The target was an NADPH-dependent reductase from Bifidobacterium, possibly a single domain of it, with the sequence: MTKLLFVVGSLHKNGFNHQLADEAKTLIGDRAEVEFLDYTDVPFFDQDVEFPNPPAAVDAARKAVVEADGVWIFSPEYNYSYPGVLKNLLDWLSRPLEPFPAESASVLAGKKVAISSVAGQSAGAGTRAKLNEVLGFNKAELLPVDEQAGFALAPEAWGTGKLGLTDEDKAKLAAEADAFLKFVEE

The starting design was a 70-residue minibinder with the sequence: SEEEERRLESLRRLAEKYPAHREAILNQLALMEASPDKIIGLIDSLMMQLAEDPEGAPPELYADLLAARS

Predicted complex (target, then binder):
């Protein structure tokens, strides 16, 4: 069975991008096994602790990425970019697995990745652009940008705390899910 | 522009009105002053950051921020 790893770009449970990820999991149904990455305990990146034994939370995140057939990132937009906690995770995931002189790729190299966002008026275009840039630099295989979905929050959602996707929004997210499953299974 | 200055002044007022969120508003205001063409997006980013905060923010703060964005 296809295995997908969901990475939510903020750590707050029940945030809007976590709700988007929950909806994506519902839309996928039984077509894939979905695991949410818990990276709460990943420390700030620090070369001094990278080798020989990186922090256990880093090892766990790397293992989850390696075991997944695809990674789907759901990110808010902070300051026209992705959140610092997600940047820190990606900094760790971008590192070679063994120190010089061993030639090892990072777990991001060749990994199939999709990106979605819930944000304000931009629909997260900035966070998606920046994520495509950093993941592309790290040799991930990105779902084409025209298949990546962004969603602008309705004004009332800010006060209720509930995402409230329309049927059109759900169809758009389902289209990305369909595209990503096809992309992963190629 | 006059719209940009209006929004900046509105946010300065909100920093005084909401002492518990004053630093978050002022930090975002500094980014807006450096990038006036991004003010709307930076207001949205502030609202998203407040919504992701486990302590939350009062609903009236979001209403006031939406009004400043208008």
């Amino acid at each position: 069975m296809t295995k997908l790893l969901f990475v939510v770009g903020s750590l707050h449970k029940n945030g809007f991008n976590h709700q988007l990820a929950d909806e994506a999991k519902t839309l996928i149904g039984d077509r894939a096994e979905v695991e949410f990455l818990d990276y709460t305990d990943v420390p700030f990146f620090d070369q001094d602790v990278e080798f020989p034994n990186p922090p256990a939370a880093v090892d766990a995140a790397r293992k989850a990425v390696v075991e997944a057939d695809g990674v789907w990132i759901f990110s808010p937009e902070y300051n026209y970019s992705y959140p610092g906690v997600l940047k820190n995770l990606l900094d760790w995931l971008s590192r070679p697995l063994e120190p010089f002189p061993a030639e090892s790729a990072s777990v991001l190299a060749g990994k199939k990745v999709a990106i979605s966002s819930v944000a304000g008026q931009s629909a997260g275009a900035g966070t998606r652009a920046k994520l495509n840039e950093v993941l592309g630099f790290n040799k991930a295989e990105l779902l084409p940008v025209d298949e990546q979905a962004g969603f602008a929050l309705a004004p009332e959602a800010w006060g209720t705390g509930k995402l409230g996707l329309t049927d059109e929004d759900k169809a758009k997210l389902a289209a990305e899910a369909d595209a990503f499953l096809k992309f992963v299974e190629e | 522009s006059e719209e940009e200055e209006r929004r900046l002044e509105s946010l300065r007022r909100l920093a005084e009105k909401y002492p518990a969120h004053r630093e978050a508003i002022l930090n975002q205001l500094a980014l807006m002053e450096a990038s006036p063409d991004k003010i709307i997006g930076l207001i949205d980013s502030l609202m998203m950051q407040l919504a992701e905060d486990p302590e939350g923010a009062p609903p009236e703060l979001y209403a006031d921020l939406l009004a400043a964005r208008s």

The site on the target consisted largely of loops, carrying S10, H12, G15, P76 to Y80, G120, Q121 and L153. Helices contributed F16, N17, P155, W158 and G159, and a strand supplied V118 and A119. The binder approached mainly with its third helix, while Q28 in its second helix hydrogen-bonded to target N79 and its fourth helix rested against target P155 and W158. All structures and effects described here came from calculation, and none was measured in the laboratory. Each step edited the best design so far, called the template, and was compared with it.

The first step, M48->I, lowered computed binding. In the binder's third helix, M48 had lain against target F16, P76, Y78, A119 and W158, whereas the variant could not be placed reliably. Isoleucine is also hydrophobic, but it is shorter and branches near the backbone, so it probably could not follow methionine's path among these residues.

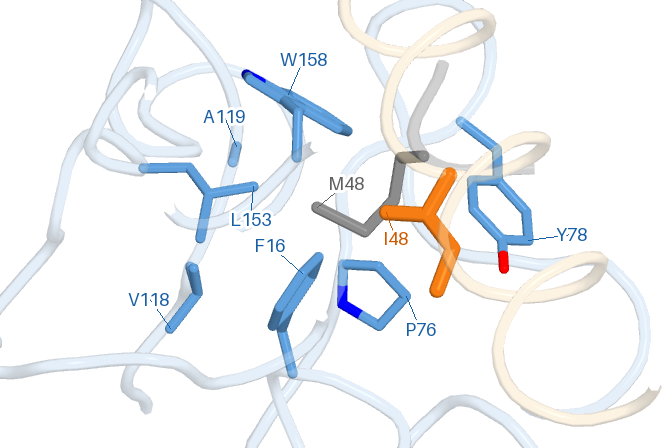
M48->I near target F16, Y78 and W158, with the old side chain in gray, the new one in orange and target residues in blue. In every panel, a dashed line is a polar contact in that particular model; the text goes by what most predictions agree on, which may be fewer bonds.

Combining L42->N with Q49->M gave a poorer predicted binder. Both positions lay in the third helix, where L42 had grazed target N79 and Q49 had rested on target Y78. One edit made a nonpolar side chain polar and the other did the reverse. With no dependable model of the complex, neither could be singled out.

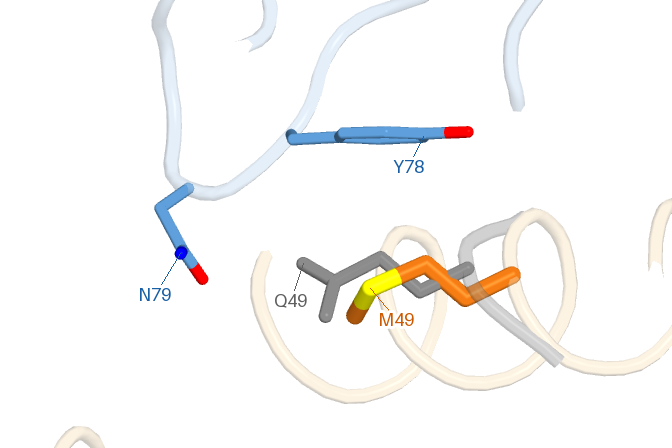
Q49->M beside target Y78 and N79.

The pair E52->R and Y62->W was disfavored by the calculation. Binder E52 had hydrogen-bonded to target S10 and lain against G15 and Y78, while Y62, in the fourth helix, had leaned on target W158. The variant's placement was uncertain. The charge reversal and added length at 52, or the larger ring at 62, may have been hard to accommodate.

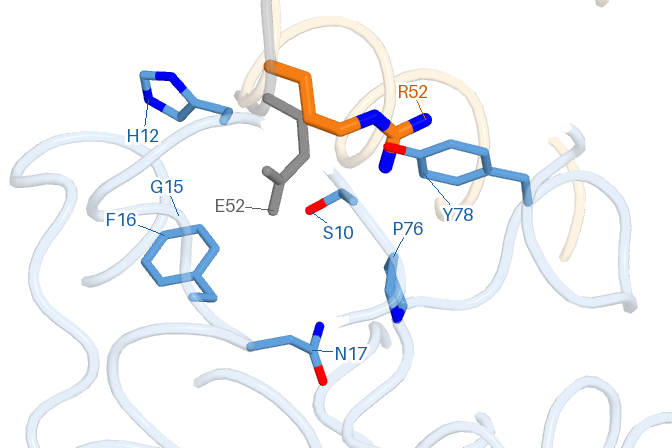
E52->R near target S10, G15 and Y78, with the variant laid onto the template's pose.

Computed binding also went down with I40->T and E52->Q, and no convincing binding mode emerged. I40, in the third helix, had only brushed target Q121. Glutamine kept the length of E52 but removed its charge, which might have weakened the bond to target S10, although the accompanying edit left this unproven.

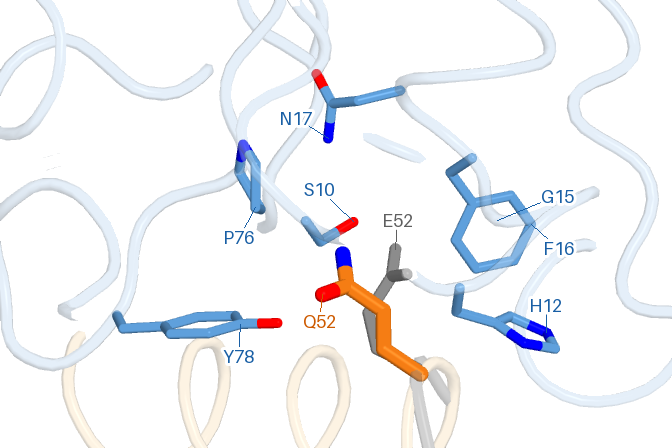
E52->Q near target S10, G15 and Y78, with the variant superposed on the template's pose.

Together, M48->Y and Q49->F were predicted to be harmful. Rigid rings replaced flexible side chains at neighboring positions that had both touched target Y78, and the complex could not be modelled with confidence. An aromatic target surface apparently did not guarantee room for more aromatic groups.

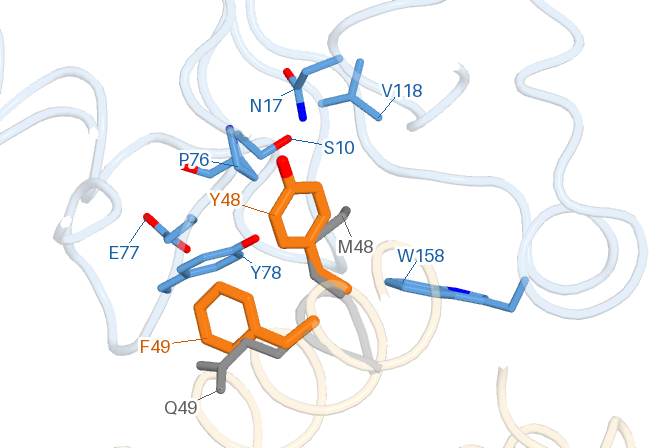
M48->Y and Q49->F near target P76, Y78 and W158, with the variant laid onto the template's pose.

On its own, K38->V made a poorer predicted binder, with an unresolved position on the target. K38 sat in the loop before the third helix and had made only glancing contact with target Y80. So light a contact did not explain the result, though a β-branched residue may have altered the loop's shape.

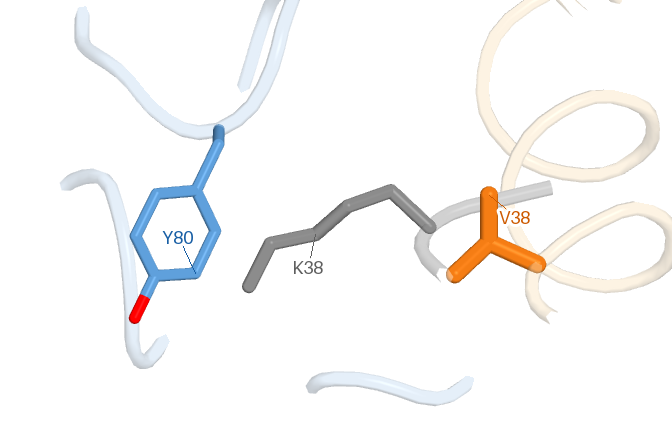
K38->V beside target Y80.

The calculation favored D53->S with Y62->F, and this variant became the template. In the loop after the third helix, D53 had made no persistent contact with the target, and serine just reached target H12. F62 lay against target W158 as tyrosine had, so the hydroxyl was evidently dispensable for that contact. The gain could have come from either edit.

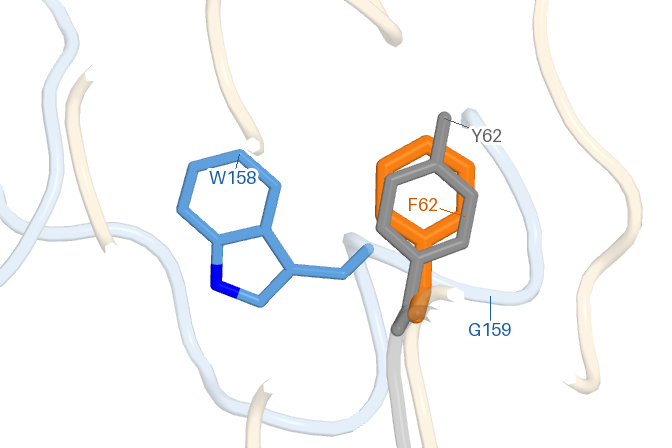
Y62->F beside target W158 and G159.

With E52->M and F62->L, computed binding fell steeply and no reliable arrangement was found. In the new template, E52 hydrogen-bonded to the backbone of target F16 and N17 as well as to S10, a role for which methionine is poorly equipped. Leucine meanwhile removed the ring that had faced target W158. Either loss could have been responsible.

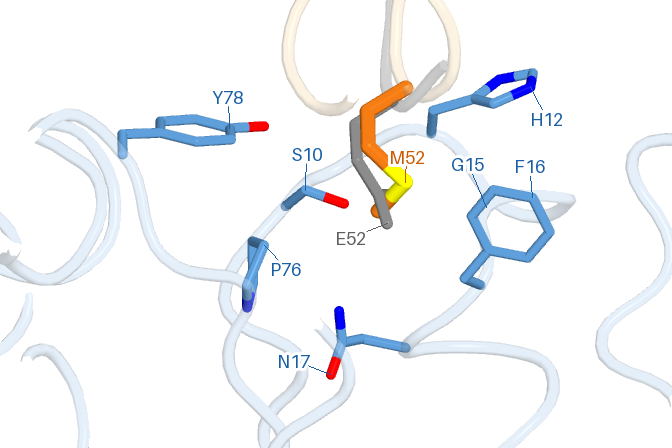
E52->M near target S10, F16 and N17, with the variant superposed on the template's pose.

The single edit E52->D was strongly favored by the calculation and was carried forward. Aspartate gave up glutamate's hydrogen bonds to target S10, F16 and N17 and its contact with G15. It still lay against S10 and Y78, and it formed a new hydrogen bond to Y78. The shorter side chain probably held the same charge in a better position, perhaps letting the helix settle more comfortably.

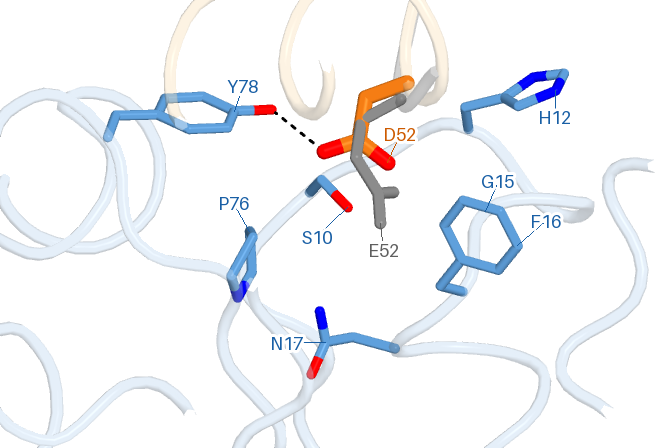
E52->D among target S10, G15, F16, N17 and Y78.

Making D52->E together with S53->N produced a much poorer predicted binder. Glutamate again hydrogen-bonded to target S10 and the F16 backbone, but the bond to Y78 was gone, and N53 lost serine's light touch on target H12. A new contact between binder A51 and target W158 did not compensate. Although the two edits were not separated, the result agreed with the preceding step in favoring aspartate.

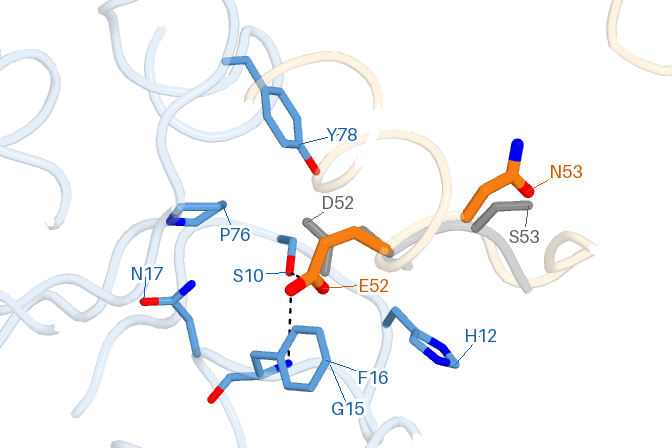
D52->E and S53->N near target S10, H12, F16 and Y78.

Computed binding went up with L11->M and I40->P, and both entered the template. Position 11, in the first helix, had no lasting target contact before or after, and P40 brushed target Q121 much as isoleucine had. Elsewhere, binder S45 gained packing against target N79. Proline is often well suited to the start of a helix and may have steadied the third helix, but its contribution was not isolated.

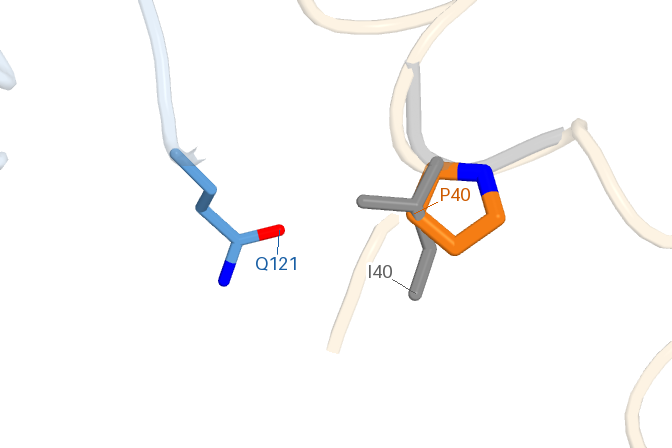
I40->P beside target Q121.

The edits N27->D and S35->H were jointly predicted to be helpful and were retained. Neither position 27, in the second helix, nor position 35, in the following loop, engaged the target consistently in either design. The contacts therefore offered no explanation for the gain.

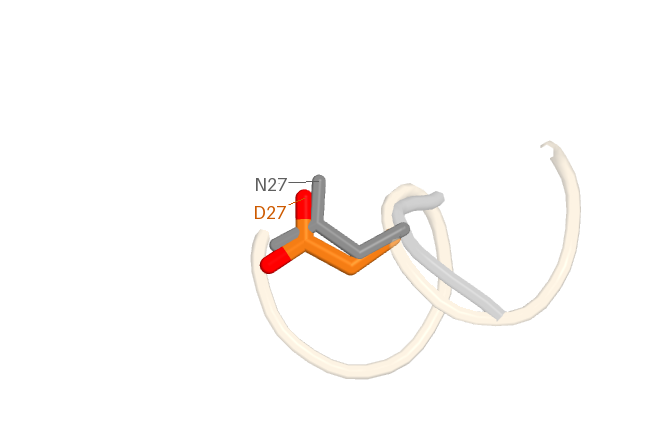
N27->D, with no target residue close enough to be drawn.

The combination of D44->T and M47->F was predicted to be very harmful. In the third helix, D44 had rested on target G120 and hydrogen-bonded to the Q121 backbone, while M47 had lain against target W158. The variant had no well-defined placement. Threonine may have been unable to make aspartate's bond, or the stiff phenyl ring may have crowded the tryptophan.

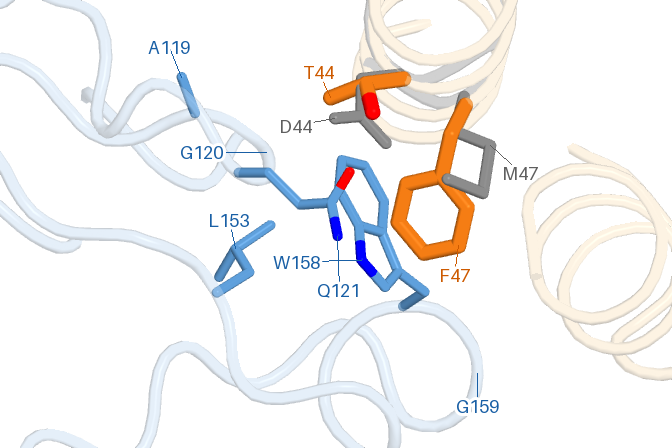
D44->T and M47->F near target G120, Q121 and W158, with the variant laid onto the template's pose.

A large drop in computed binding followed M48->V with Q49->N, and the modelled complex became unreliable. Both side chains were shortened, plausibly withdrawing position 48 from target F16, P76 and W158 and position 49 from Y78. Valine also shared isoleucine's early branching, and both new residues favor helices less than those they replaced.

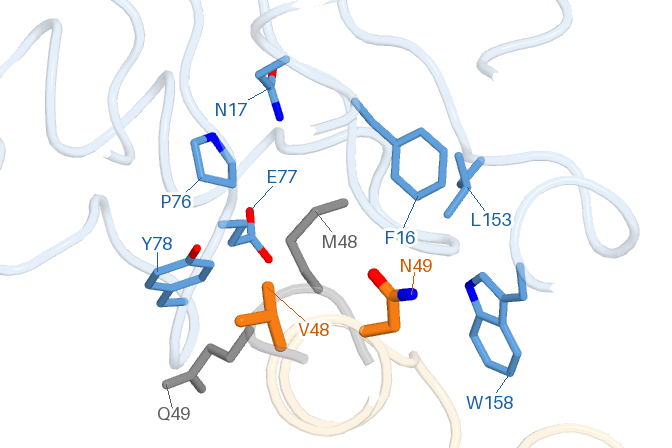
M48->V and Q49->N near target F16, P76, Y78 and W158.

The calculation strongly disfavored M48->K with L66->Q, yielding no trustworthy pose. Lysine is long and unbranched like methionine, but would bring a charge into largely nonpolar surroundings. Glutamine likewise put a polar group where L66, in the fourth helix, had covered target P155 and W158. Lost hydrophobic packing at either position could account for the result.

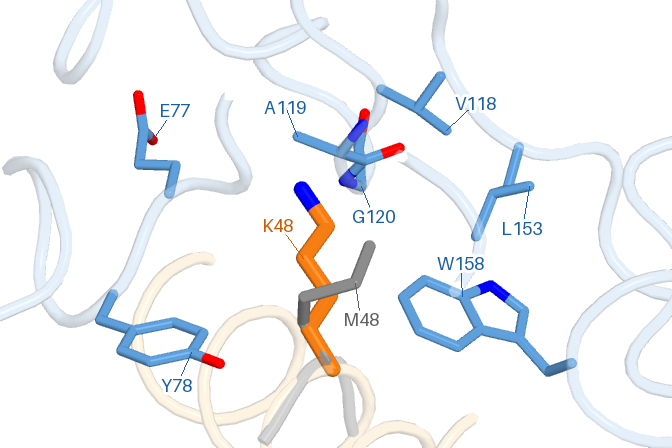
M48->K near target Y78, A119 and W158, with the variant superposed on the template's pose.

With G41->S and A51->G, both in the third helix, computed binding went down sharply. G51 lacked the methyl group that had lain against target F16 and only skimmed H12, while S41 lost glycine's faint contact with target Y80. Binder K38 also lost its backbone hydrogen bond to Y80, and L42 its packing on that ring. Serine may have displaced this end of the helix, and glycine may have loosened the other.

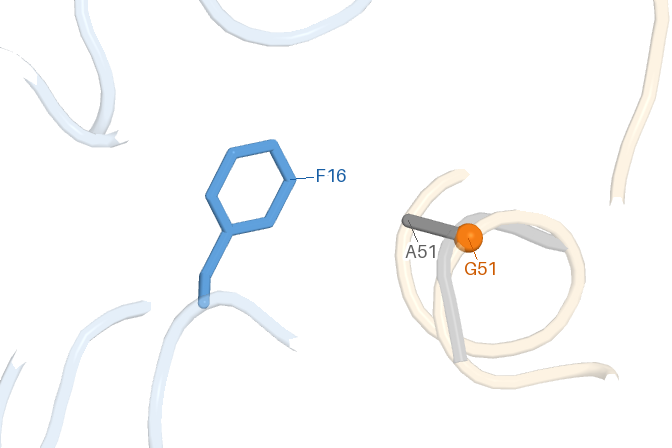
A51->G beside target F16.

The best design carried L11->M, N27->D, S35->H, I40->P, E52->D, D53->S and Y62->F. It was a far better predicted binder than the starting design, with a confidently modelled interface and the sequence: SEEEERRLESMRRLAEKYPAHREAILDQLALMEAHPDKIPGLIDSLMMQLADSPEGAPPELFADLLAARS

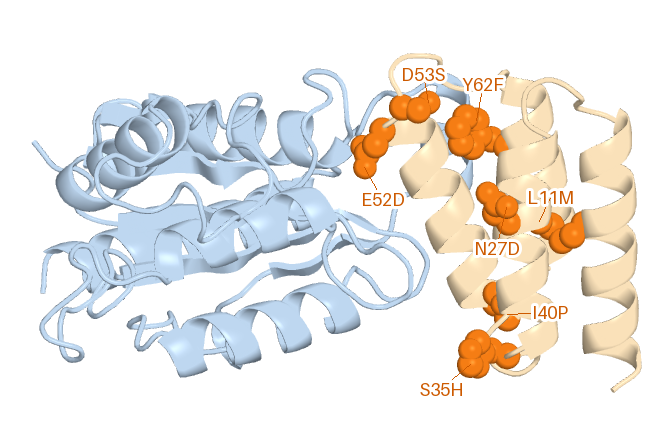
The whole final complex, with the target in pale blue, the binder in pale orange and side chains that differ from the start as orange spheres.

Overall, the predictions favored a third helix with a flexible, nonpolar center and precisely placed polar groups on either side. M48 formed that center against target F16, P76, Y78, A119 and W158, supported by A51 on F16 and Q49 on Y78. The clearest gain came from a short acidic side chain at position 52, which in the final model hydrogen-bonded to both target S10 and Y78. Toward the other end, binder D44 bonded to the Q121 backbone, and S45 and Q28 to target N79, while binder K38 and L42 held target Y80 with the small G41 nearby.

Around target W158, the favored design presented the nonpolar side chains of M47, F62 and L66, with binder P59 on G159 and R69 on Q121 extending the fourth helix's contact. The calculations argued against isoleucine at 48, valine at 38 and glutamate in place of aspartate at 52. More tentatively, because these edits came in pairs, they argued against small, aromatic or charged residues at 48, other long side chains at 52, tryptophan or leucine at 62, and replacing G41, L42, D44, M47, Q49, A51 or L66.